Designing a nanobody against a Streptomyces MafI family immunity protein

The target is a MafI family immunity protein from Streptomyces, or possibly one domain of it. Its site is a largely helical surface where hydrophobic side chains lie among acidic ones, bordered by loops.

Target sequence: MTVDREALQASWNQTRGHLEAARAHLAGLPDIDLSATLEVLAHDELELAFDCLAELGDDLDLPLSFWKYLDRAAREMRLYSDALHKPHLTAADLCLRHIAAASEQE

The binder is a 114-residue nanobody, whose binding loops are CDR1, CDR2 and CDR3. Numbering runs sequentially along each chain rather than following an antibody scheme.

Starting nanobody: QVQLVESGGGLVQAGGSLRLSCAASGSISSFLTMGWYRQAPGKQRELVAAIFKSGSTIYADSVKGRFTLSRDNAKNTVYLQMNSLKPEDTAVYYCNVQKRISYWGQGTQVTVSS

Co-folded model of the target and the binder:
């Protein structure tokens, strides 16, 4: 199978963009240390950035838009269905739970 | 509340090795990261190494291949094995454990003489 390099780069850029948009929801909140999250984003460790954001968000009362950005990133990185991403299952489960809870209220 | 106990710093010749340890206590079952930062005189504190809940690790570029971070989950302890030490590694090394907020150790001095 041939992989389109331009599409892969675009997917990477979208994923980073979604993770950055999720992170922006945490900006300015008191008593939150974003050091680990910022470090992993700076090193393009996008799966780890997803883990950081999901764990932080589970401890906070964030709007659905935060979780939707994480959901888009997770789908682009195939964290829900790809067996190779099993180390991220806890964060993926958190994200899905928040999305599901919001859907029940709509 | 989390309490951090650090050990292992000291004076060492360039090319030598040190092993730092940091034991975390308290409610630590859901830490996002455990690891080490360092601060040299006149510089900002910088990440050295961190291990995530998943077991994945990251390292500063300046220490890759020389430092190894490991974790003993049963003891909630992280170790930083520092090999091939250089004078530029001289700094106060701080244990850090993070979830929503960070918990910091007292710092331990590492001095590498040329």
């Amino acid at each position: 199978m041939t992989v389109d390099r331009e599409a892969l780069q675009a997917s990477w850029n979208q994923t980073r963009g979604h993770l950055e948009a999720a992170r922006a929801h945490l900006a300015g909140l008191p008593d939150i240390d974003l050091s680990a999250t910022l470090e992993v984003l700076a090193h393009d460790e996008l799966e780890l950035a997803f883990d950081c954001l999901a764990e932080l968000g589970d401890d906070l009362d964030l709007p659905l838009s935060f979780w939707k950005y994480l959901d888009r990133a997770a789908r682009e990185m195939r964290l829900y269905s790809d067996a190779l991403h099993k180390p991220h299952l806890t964060a993926a489960d958190l994200c899905l739970r928040h999305i599901a809870a919001a859907s029940e209220q709509e | 509340q989390v309490q951090l106990v650090e050990s292992g710093g000291g004076l060492v010749q360039a090319g030598g090795s040190l092993r730092l340890s940091c034991a975390a206590s308290g409610s630590i079952s859901s830490f996002l990261t455990m690891g080490w930062y360092r601060q040299a005189p006149g510089k900002q504190r910088e990440l050295v190494a961190a291990i995530f809940k998943s077991g994945s690790t990251i390292y500063a570029d300046s220490v890759k291949g020389r430092f190894t971070l490991s974790r003993d989950n049963a003891k909630n302890t992280v170790y930083l094995q520092m090999n091939s030490l250089k004078p530029e590694d001289t700094a106060v090394y701080y244990c850090n454990v993070q979830k929503r907020i960070s918990y910091w150790g007292q710092g331990t001095q590492v001095t590498v003489s040329s």

All structures and binding effects here are computed predictions, not experimental observations. Every mutation is in the nanobody, and each mutant is built on and compared with the current lead, the best design up to that point.

1. What does T33Y in CDR1 do to the starting design? The mutant ranks lower. The original threonine only grazes target A36, and with tyrosine there is no reliable model of the complex. The larger ring may be hard to accommodate in these surroundings, but no contacts are available to confirm that.

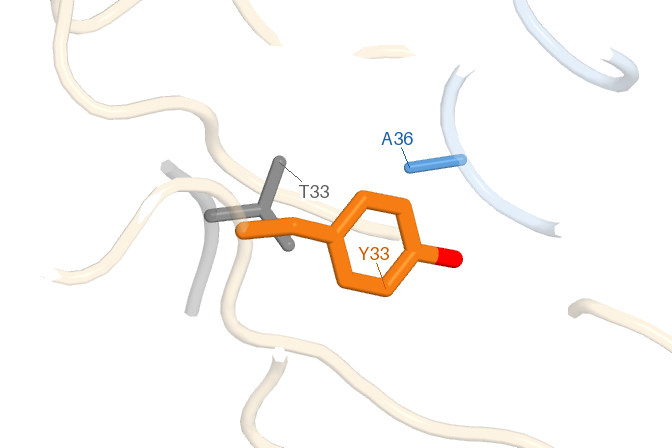
T33Y beside target A36, with the old side chain in gray, the new one in orange and target residues in blue. Dashes in these pictures mark polar contacts in a single prediction; the text goes by what most predictions agree on, which may be fewer bonds.

2. How does Q98R+R100V in CDR3 fare? It is predicted to bind far worse. In the current lead, binder Q98 rests against target D33, while binder R100 makes a backbone-to-backbone hydrogen bond with that aspartate and touches target L60. The mutant cannot be placed with confidence, so moving a positive charge toward an acidic residue is evidently no guarantee of a gain.

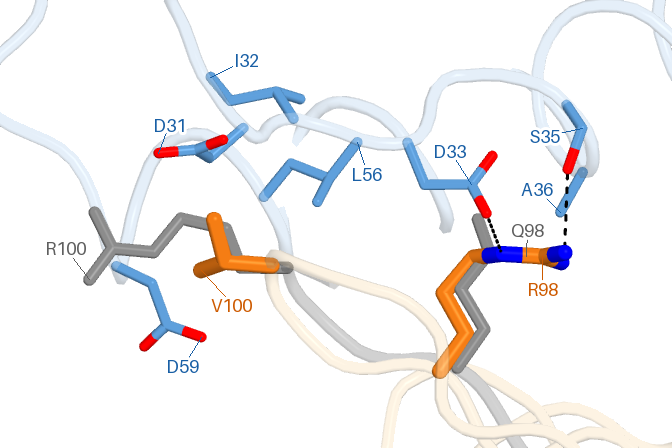
Q98R+R100V with target D31, I32, D33, A36, L56 and D59.

3. What follows from T33I+S54E, in CDR1 and CDR2? This mutant scores far below the current lead. Binder T33 lies at the edge of target A36 and binder S54 against target P87, but the new complex is too uncertain to read. An added glutamate may be unwelcome on this acidic surface, though its effect cannot be separated from the isoleucine's.

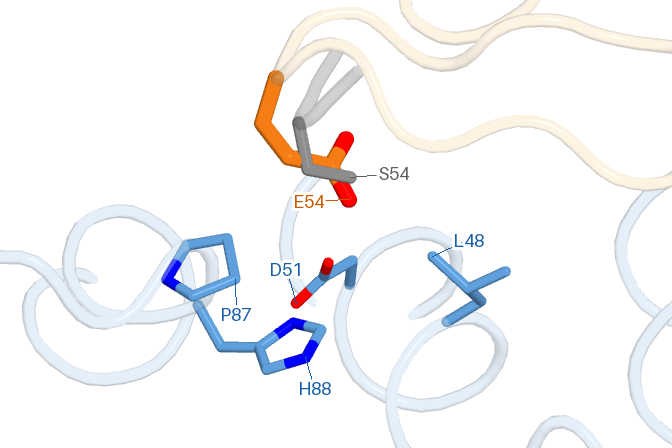
S54E with target L48, D51, P87 and H88.

4. What is the effect of Q98E+S102T in CDR3? The pair is expected to reduce affinity greatly. Both original residues touch target D33, and the serine hydrogen-bonds to it. No dependable pose emerges. Repulsion between the new glutamate and the aspartate is plausible, as is crowding by threonine's extra methyl group.

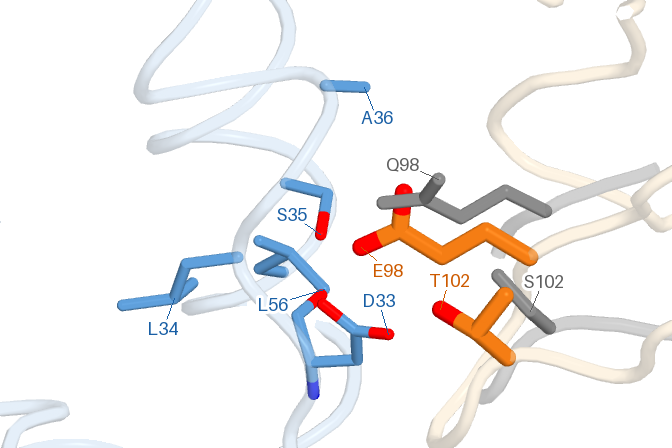
Q98E+S102T with target D33, L34, S35, A36 and L56.

5. How does S30R+Y59W+R100L, with a mutation in each CDR, compare? It is superior by the score and becomes the current lead. Binder L100 keeps the backbone bond to target D33 and lies against target D59 as well as L60. Binder W59 bonds through its backbone to target H43, which the tyrosine only brushed, while position 30 makes no lasting contact before or after. Nearby, binder Q98 gains a hydrogen bond to the backbone of target A36, and binder K99 a salt bridge to target D59. Leucine may seat CDR3 better, but no mutation can claim the gain alone.

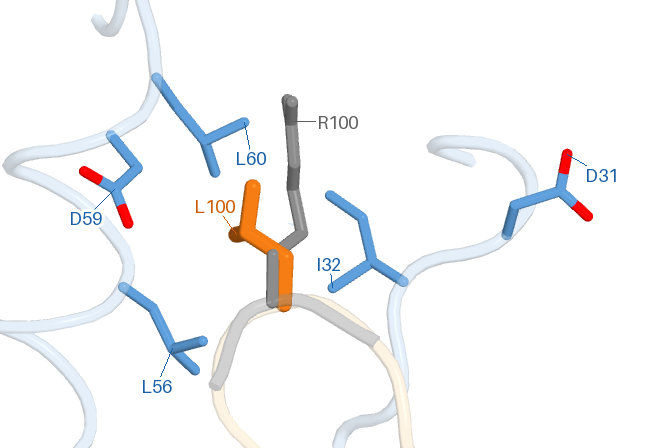
R100L with target D31, I32, L56, D59 and L60.

6. Where does F52Y+L100S, in CDR2 and CDR3, rank? It ranks lower than the current lead. The tyrosine preserves phenylalanine's contacts with target V40, L48 and C52 and adds a hydrogen bond to the backbone of target A36. The serine keeps the backbone bond to target D33 but no longer reaches target D59 or L60. That lost packing may outweigh the new bond, or the tyrosine's hydroxyl may itself be costly in a hydrophobic patch.

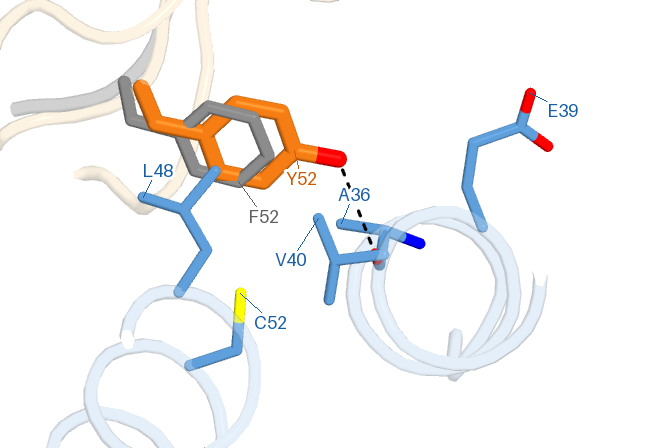
F52Y with target A36, E39, V40, L48 and C52.

7. What happens with T33K+Q98Y+S102Y, across CDR1 and CDR3? The mutant is predicted to bind much worse. In the current lead, binder T33 skims target A36, binder Q98 hydrogen-bonds to target S35 and the A36 backbone, and binder S102 bonds to target D33. All the replacements are larger, so crowding is possible, but there is no trustworthy structure in which to check.

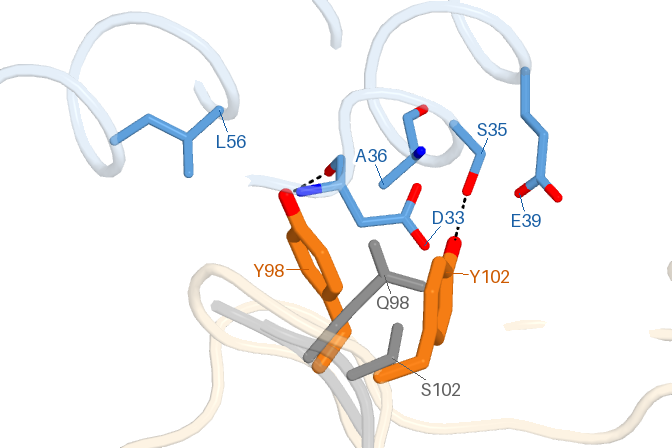
Q98Y+S102Y with target D33, S35, A36, E39 and L56.

8. How does I58L+L100T+S102R, in CDR2 and CDR3, score? It falls below the current lead. Binder R102 forms a salt bridge with target D33 and a hydrogen bond to target S35, and binder L58 trades contact with target E45 for H43. However, binder T100 loses the packing on target D59 and L60, binder Q98 swaps its bonds to target S35 and A36 for one to the D33 backbone, and binder W59 lets go of target H43. As in mutant 6, new polar contacts do not appear to compensate when position 100 shrinks.

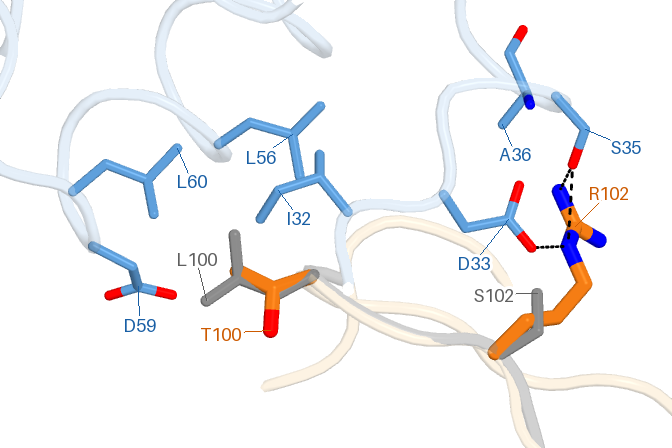
L100T+S102R with target I32, D33, S35, L56, D59 and L60.

9. What does T33Y do on the current lead, which carries S30R+Y59W+R100L? It is inferior by the score. The tyrosine sits against target A36 more fully than threonine does, but the backbone bond from binder W59 to target H43 disappears. A local gain may come at the price of a shift elsewhere.

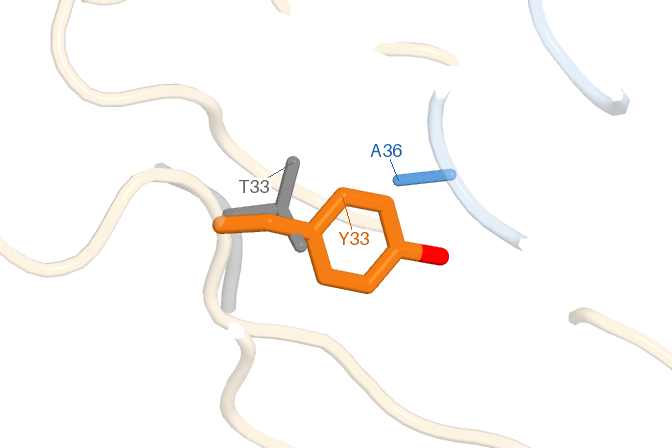
T33Y with target A36.

10. What does I58L in CDR2 do by itself? The score is essentially unchanged, and the current lead stays. Both isomers cover target E39 and V40, with leucine reaching H43 instead of E45. Binder L32 picks up target L56, while binder W59 loses its bond to target H43. These exchanges seem to cancel.

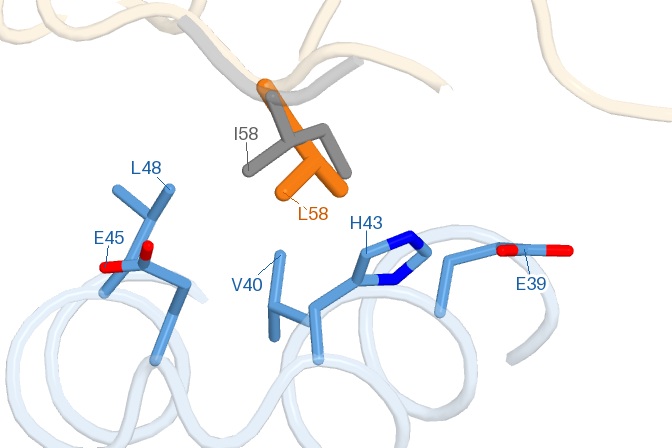
I58L with target E39, V40, H43, E45 and L48.

11. And what of I58L+Q98G, in CDR2 and CDR3? This pair is expected to enhance affinity, and it becomes the current lead. The leucine behaves as in mutant 10, so the comparison points to Q98G, at least alongside binder L58. Glycine gives up the glutamine's bonds to target S35 and A36 and makes no stable contact itself, and binder S54 leaves target P87. Yet binder K99 now lies against target D59, and binder S102 against target D33. Removing a side chain may let CDR3 settle closer to the target.

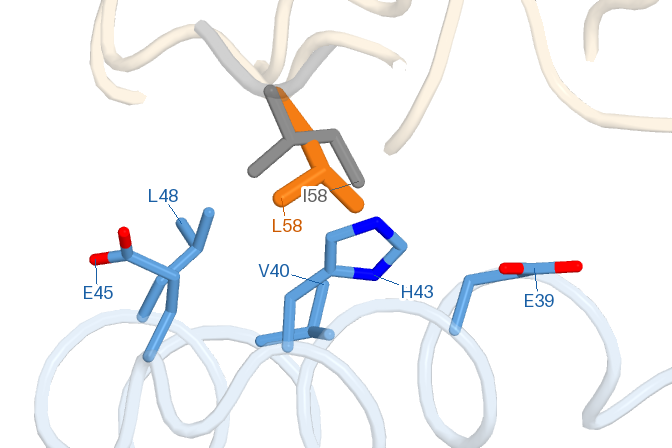
I58L with target E39, V40, H43, E45 and L48.

12. How does F52Y+L100F, in CDR2 and CDR3, perform? It ranks far lower. In the current lead, binder F52 covers target V40, L48 and C52, and binder L100 fits against target L56, D59 and L60. The mutant has no credible pose. Since F52Y still allowed one in mutant 6, suspicion falls on the rigid ring at position 100, although the backgrounds differ.

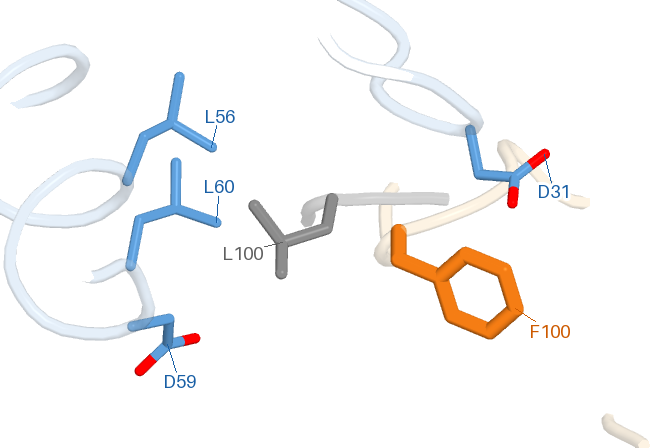
L100F, laid onto the earlier design's pose, with target D31, L56, D59 and L60.

13. What comes of L32V+S56D+K99R, spread over all the CDRs? A large drop in affinity is predicted. Binder L32 normally touches target C52, E55 and L56, binder S56 touches target L48, and binder K99 forms salt bridges with target E55 and D59. The mutant's placement is uncertain. Valine shortens a hydrophobic contact, aspartate puts charge beside a leucine, and arginine reshapes the bridging group, so any of them could be responsible.

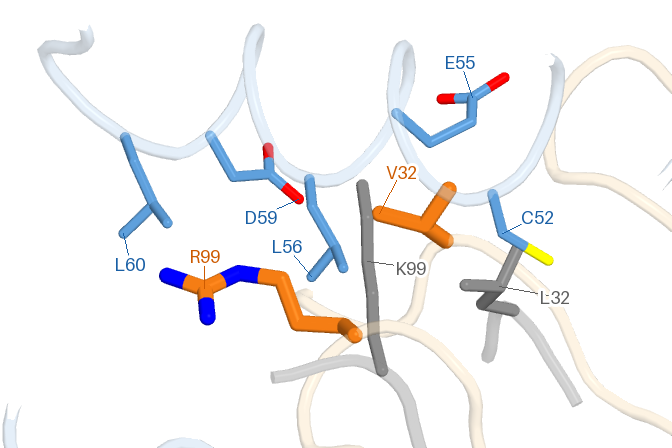
L32V+K99R with target C52, E55, L56, D59 and L60.

14. How does F52W+K53P+S56Y, all in CDR2, compare? It is far inferior by the score and yields no reliable complex. Proline cannot make binder K53's salt bridge to target E55, and it constrains the backbone. The larger rings replace residues that both touch target L48, and may overfill that space.

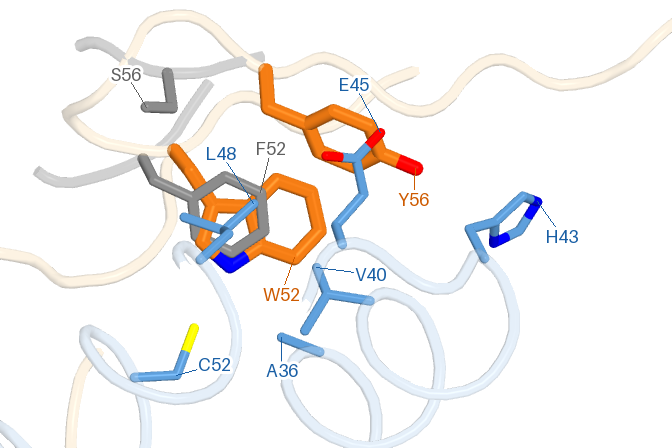
F52W+S56Y with target A36, V40, H43, E45, L48 and C52.

15. What is the result of K53R+L58I+L100S, in CDR2 and CDR3? The mutant is predicted to bind far worse, and its pose is unresolved. Arginine keeps the charge that pairs with target E55, and isoleucine and leucine were interchangeable beside target E39 and V40 in mutant 10. That leaves the loss of binder L100's packing on target L56, D59 and L60 as the likeliest cause, though it is not isolated.

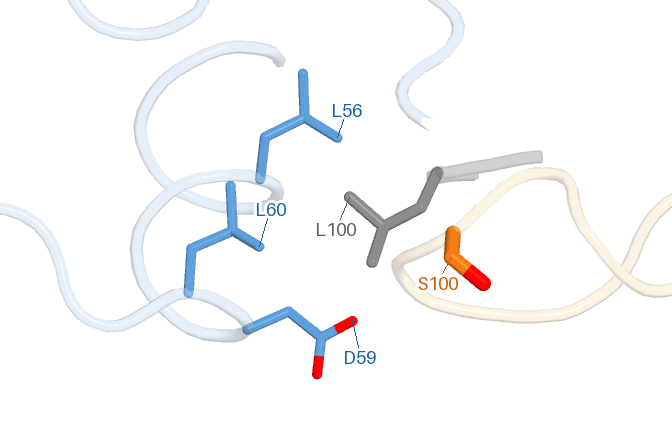
L100S with target L56, D59 and L60.

16. What does W59Y+L100R do, restoring two starting residues in CDR2 and CDR3? It scores below the current lead. Either aromatic residue only grazes target H43 here. The arginine keeps the backbone bond to target D33 and touches target I32 and L60, but loses L56 and D59. This suggests that leucine's fit matters more than a positive charge at position 100.

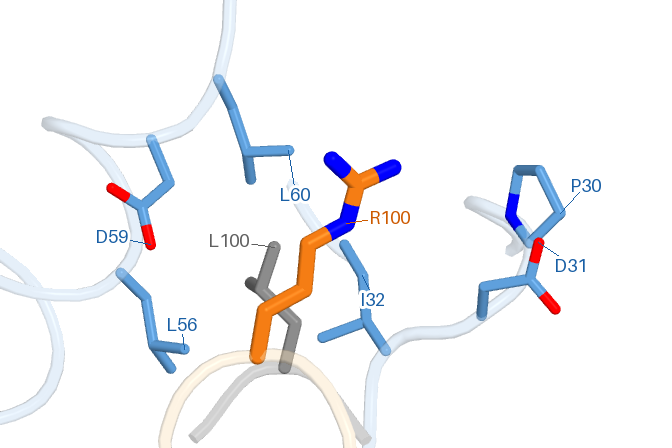
L100R with target D31, I32, L56, D59 and L60.

17. What is the effect of I101L alone, in CDR3? The mutant ranks far lower. The isoleucine makes only glancing contact with target D31, yet with leucine the complex cannot be modelled confidently. The contacts do not explain so large a drop.

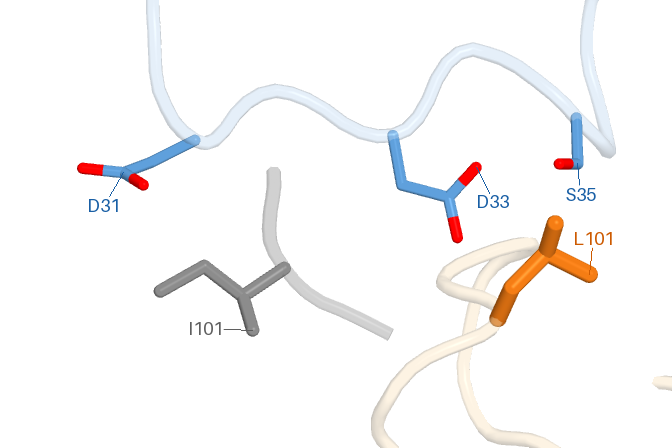
I101L, laid onto the earlier design's pose, with target D31, D33 and S35.

18. What does T33Y do now that the current lead also carries I58L+Q98G? It is predicted to bind better and becomes the current lead. Threonine and tyrosine both rest on target A36, so the contacts alone do not account for the gain. The same mutation scored worse in mutants 1 and 9. Perhaps glycine at binder position 98 leaves room for the ring, since the former glutamine also lay by target A36.

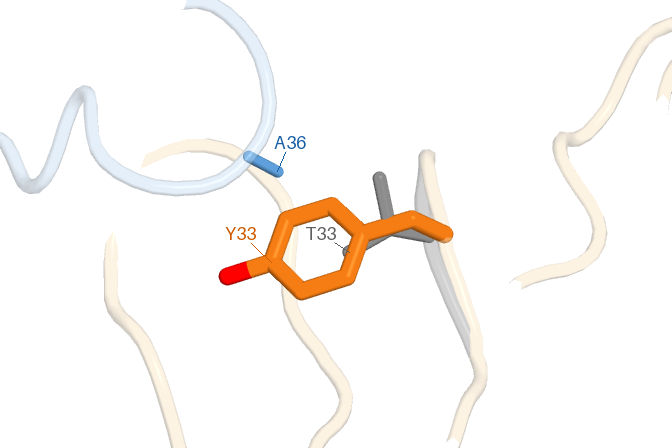
T33Y with target A36.

19. How does K53V+I101L, in CDR2 and CDR3, fare? It scores about level with the current lead, which is kept. Valine touches target E55 without a salt bridge, but binder R30 now supplies one, perhaps compensating. Binder L101 lies against target D31, while binder L100 loses target I32. I101L is tolerated here, unlike in mutant 17, so its effect seems to depend on the rest of the sequence.

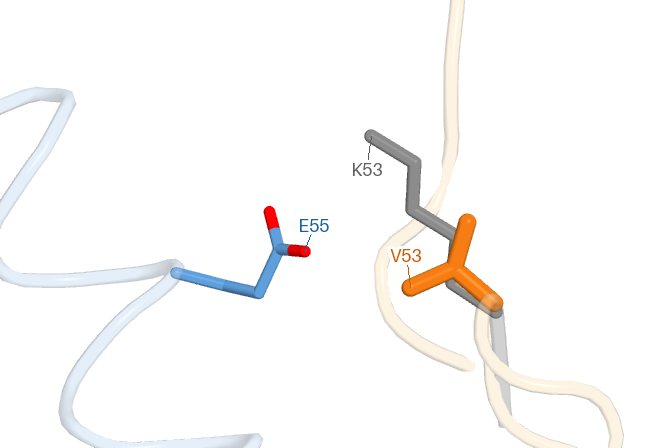
K53V with target E55.

The best design overall is mutant 18, which carries S30R+T33Y+I58L+Y59W+Q98G+R100L. It ranks far higher than the start, and its predicted interface is moderately confident.

Final nanobody: QVQLVESGGGLVQAGGSLRLSCAASGSISRFLYMGWYRQAPGKQRELVAAIFKSGSTLWADSVKGRFTLSRDNAKNTVYLQMNSLKPEDTAVYYCNVGKLISYWGQGTQVTVSS

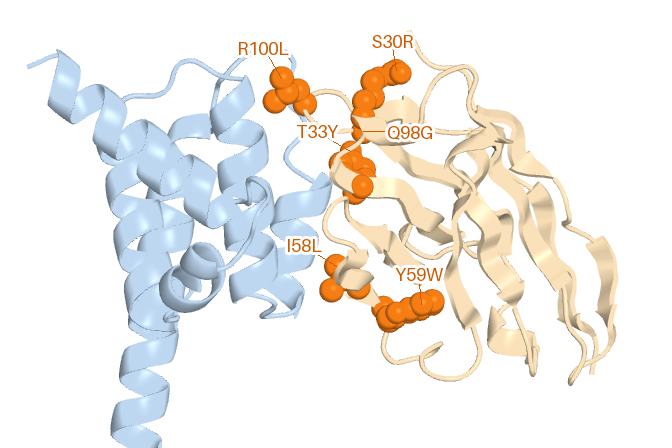
The whole final complex, with the target in pale blue, the binder in pale orange and the side chains that differ from the start as orange spheres.

For this target, the predictions favor hydrophobic side chains of fitting size on the helical face. Binder F52 covers target V40, L48 and C52, binder L32 meets target C52, E55 and L56, and leucine or isoleucine at binder position 58 covers target E39 and V40. Framework L47 and CDR2 S56 add contacts with target E39 and L48, respectively. At binder position 100 the preference is for leucine, lying against target I32, L56, D59 and L60 while its backbone bonds to target D33.

The acidic residues are met by binder K99, bridging target E55 and D59, by binder K53, whose bridge to E55 may be replaceable, and by binder S102, bonding to target D33. Beside target A36, glycine is favored at binder position 98, and tyrosine at position 33 helps only in the background carrying I58L+Q98G.

The predictions argue against added negative charge, bulky residues at binder position 98, larger rings at 52, and replacing leucine at 100, though these lessons come from combined mutations. They also give no support to trading a good hydrophobic fit for an extra hydrogen bond or salt bridge.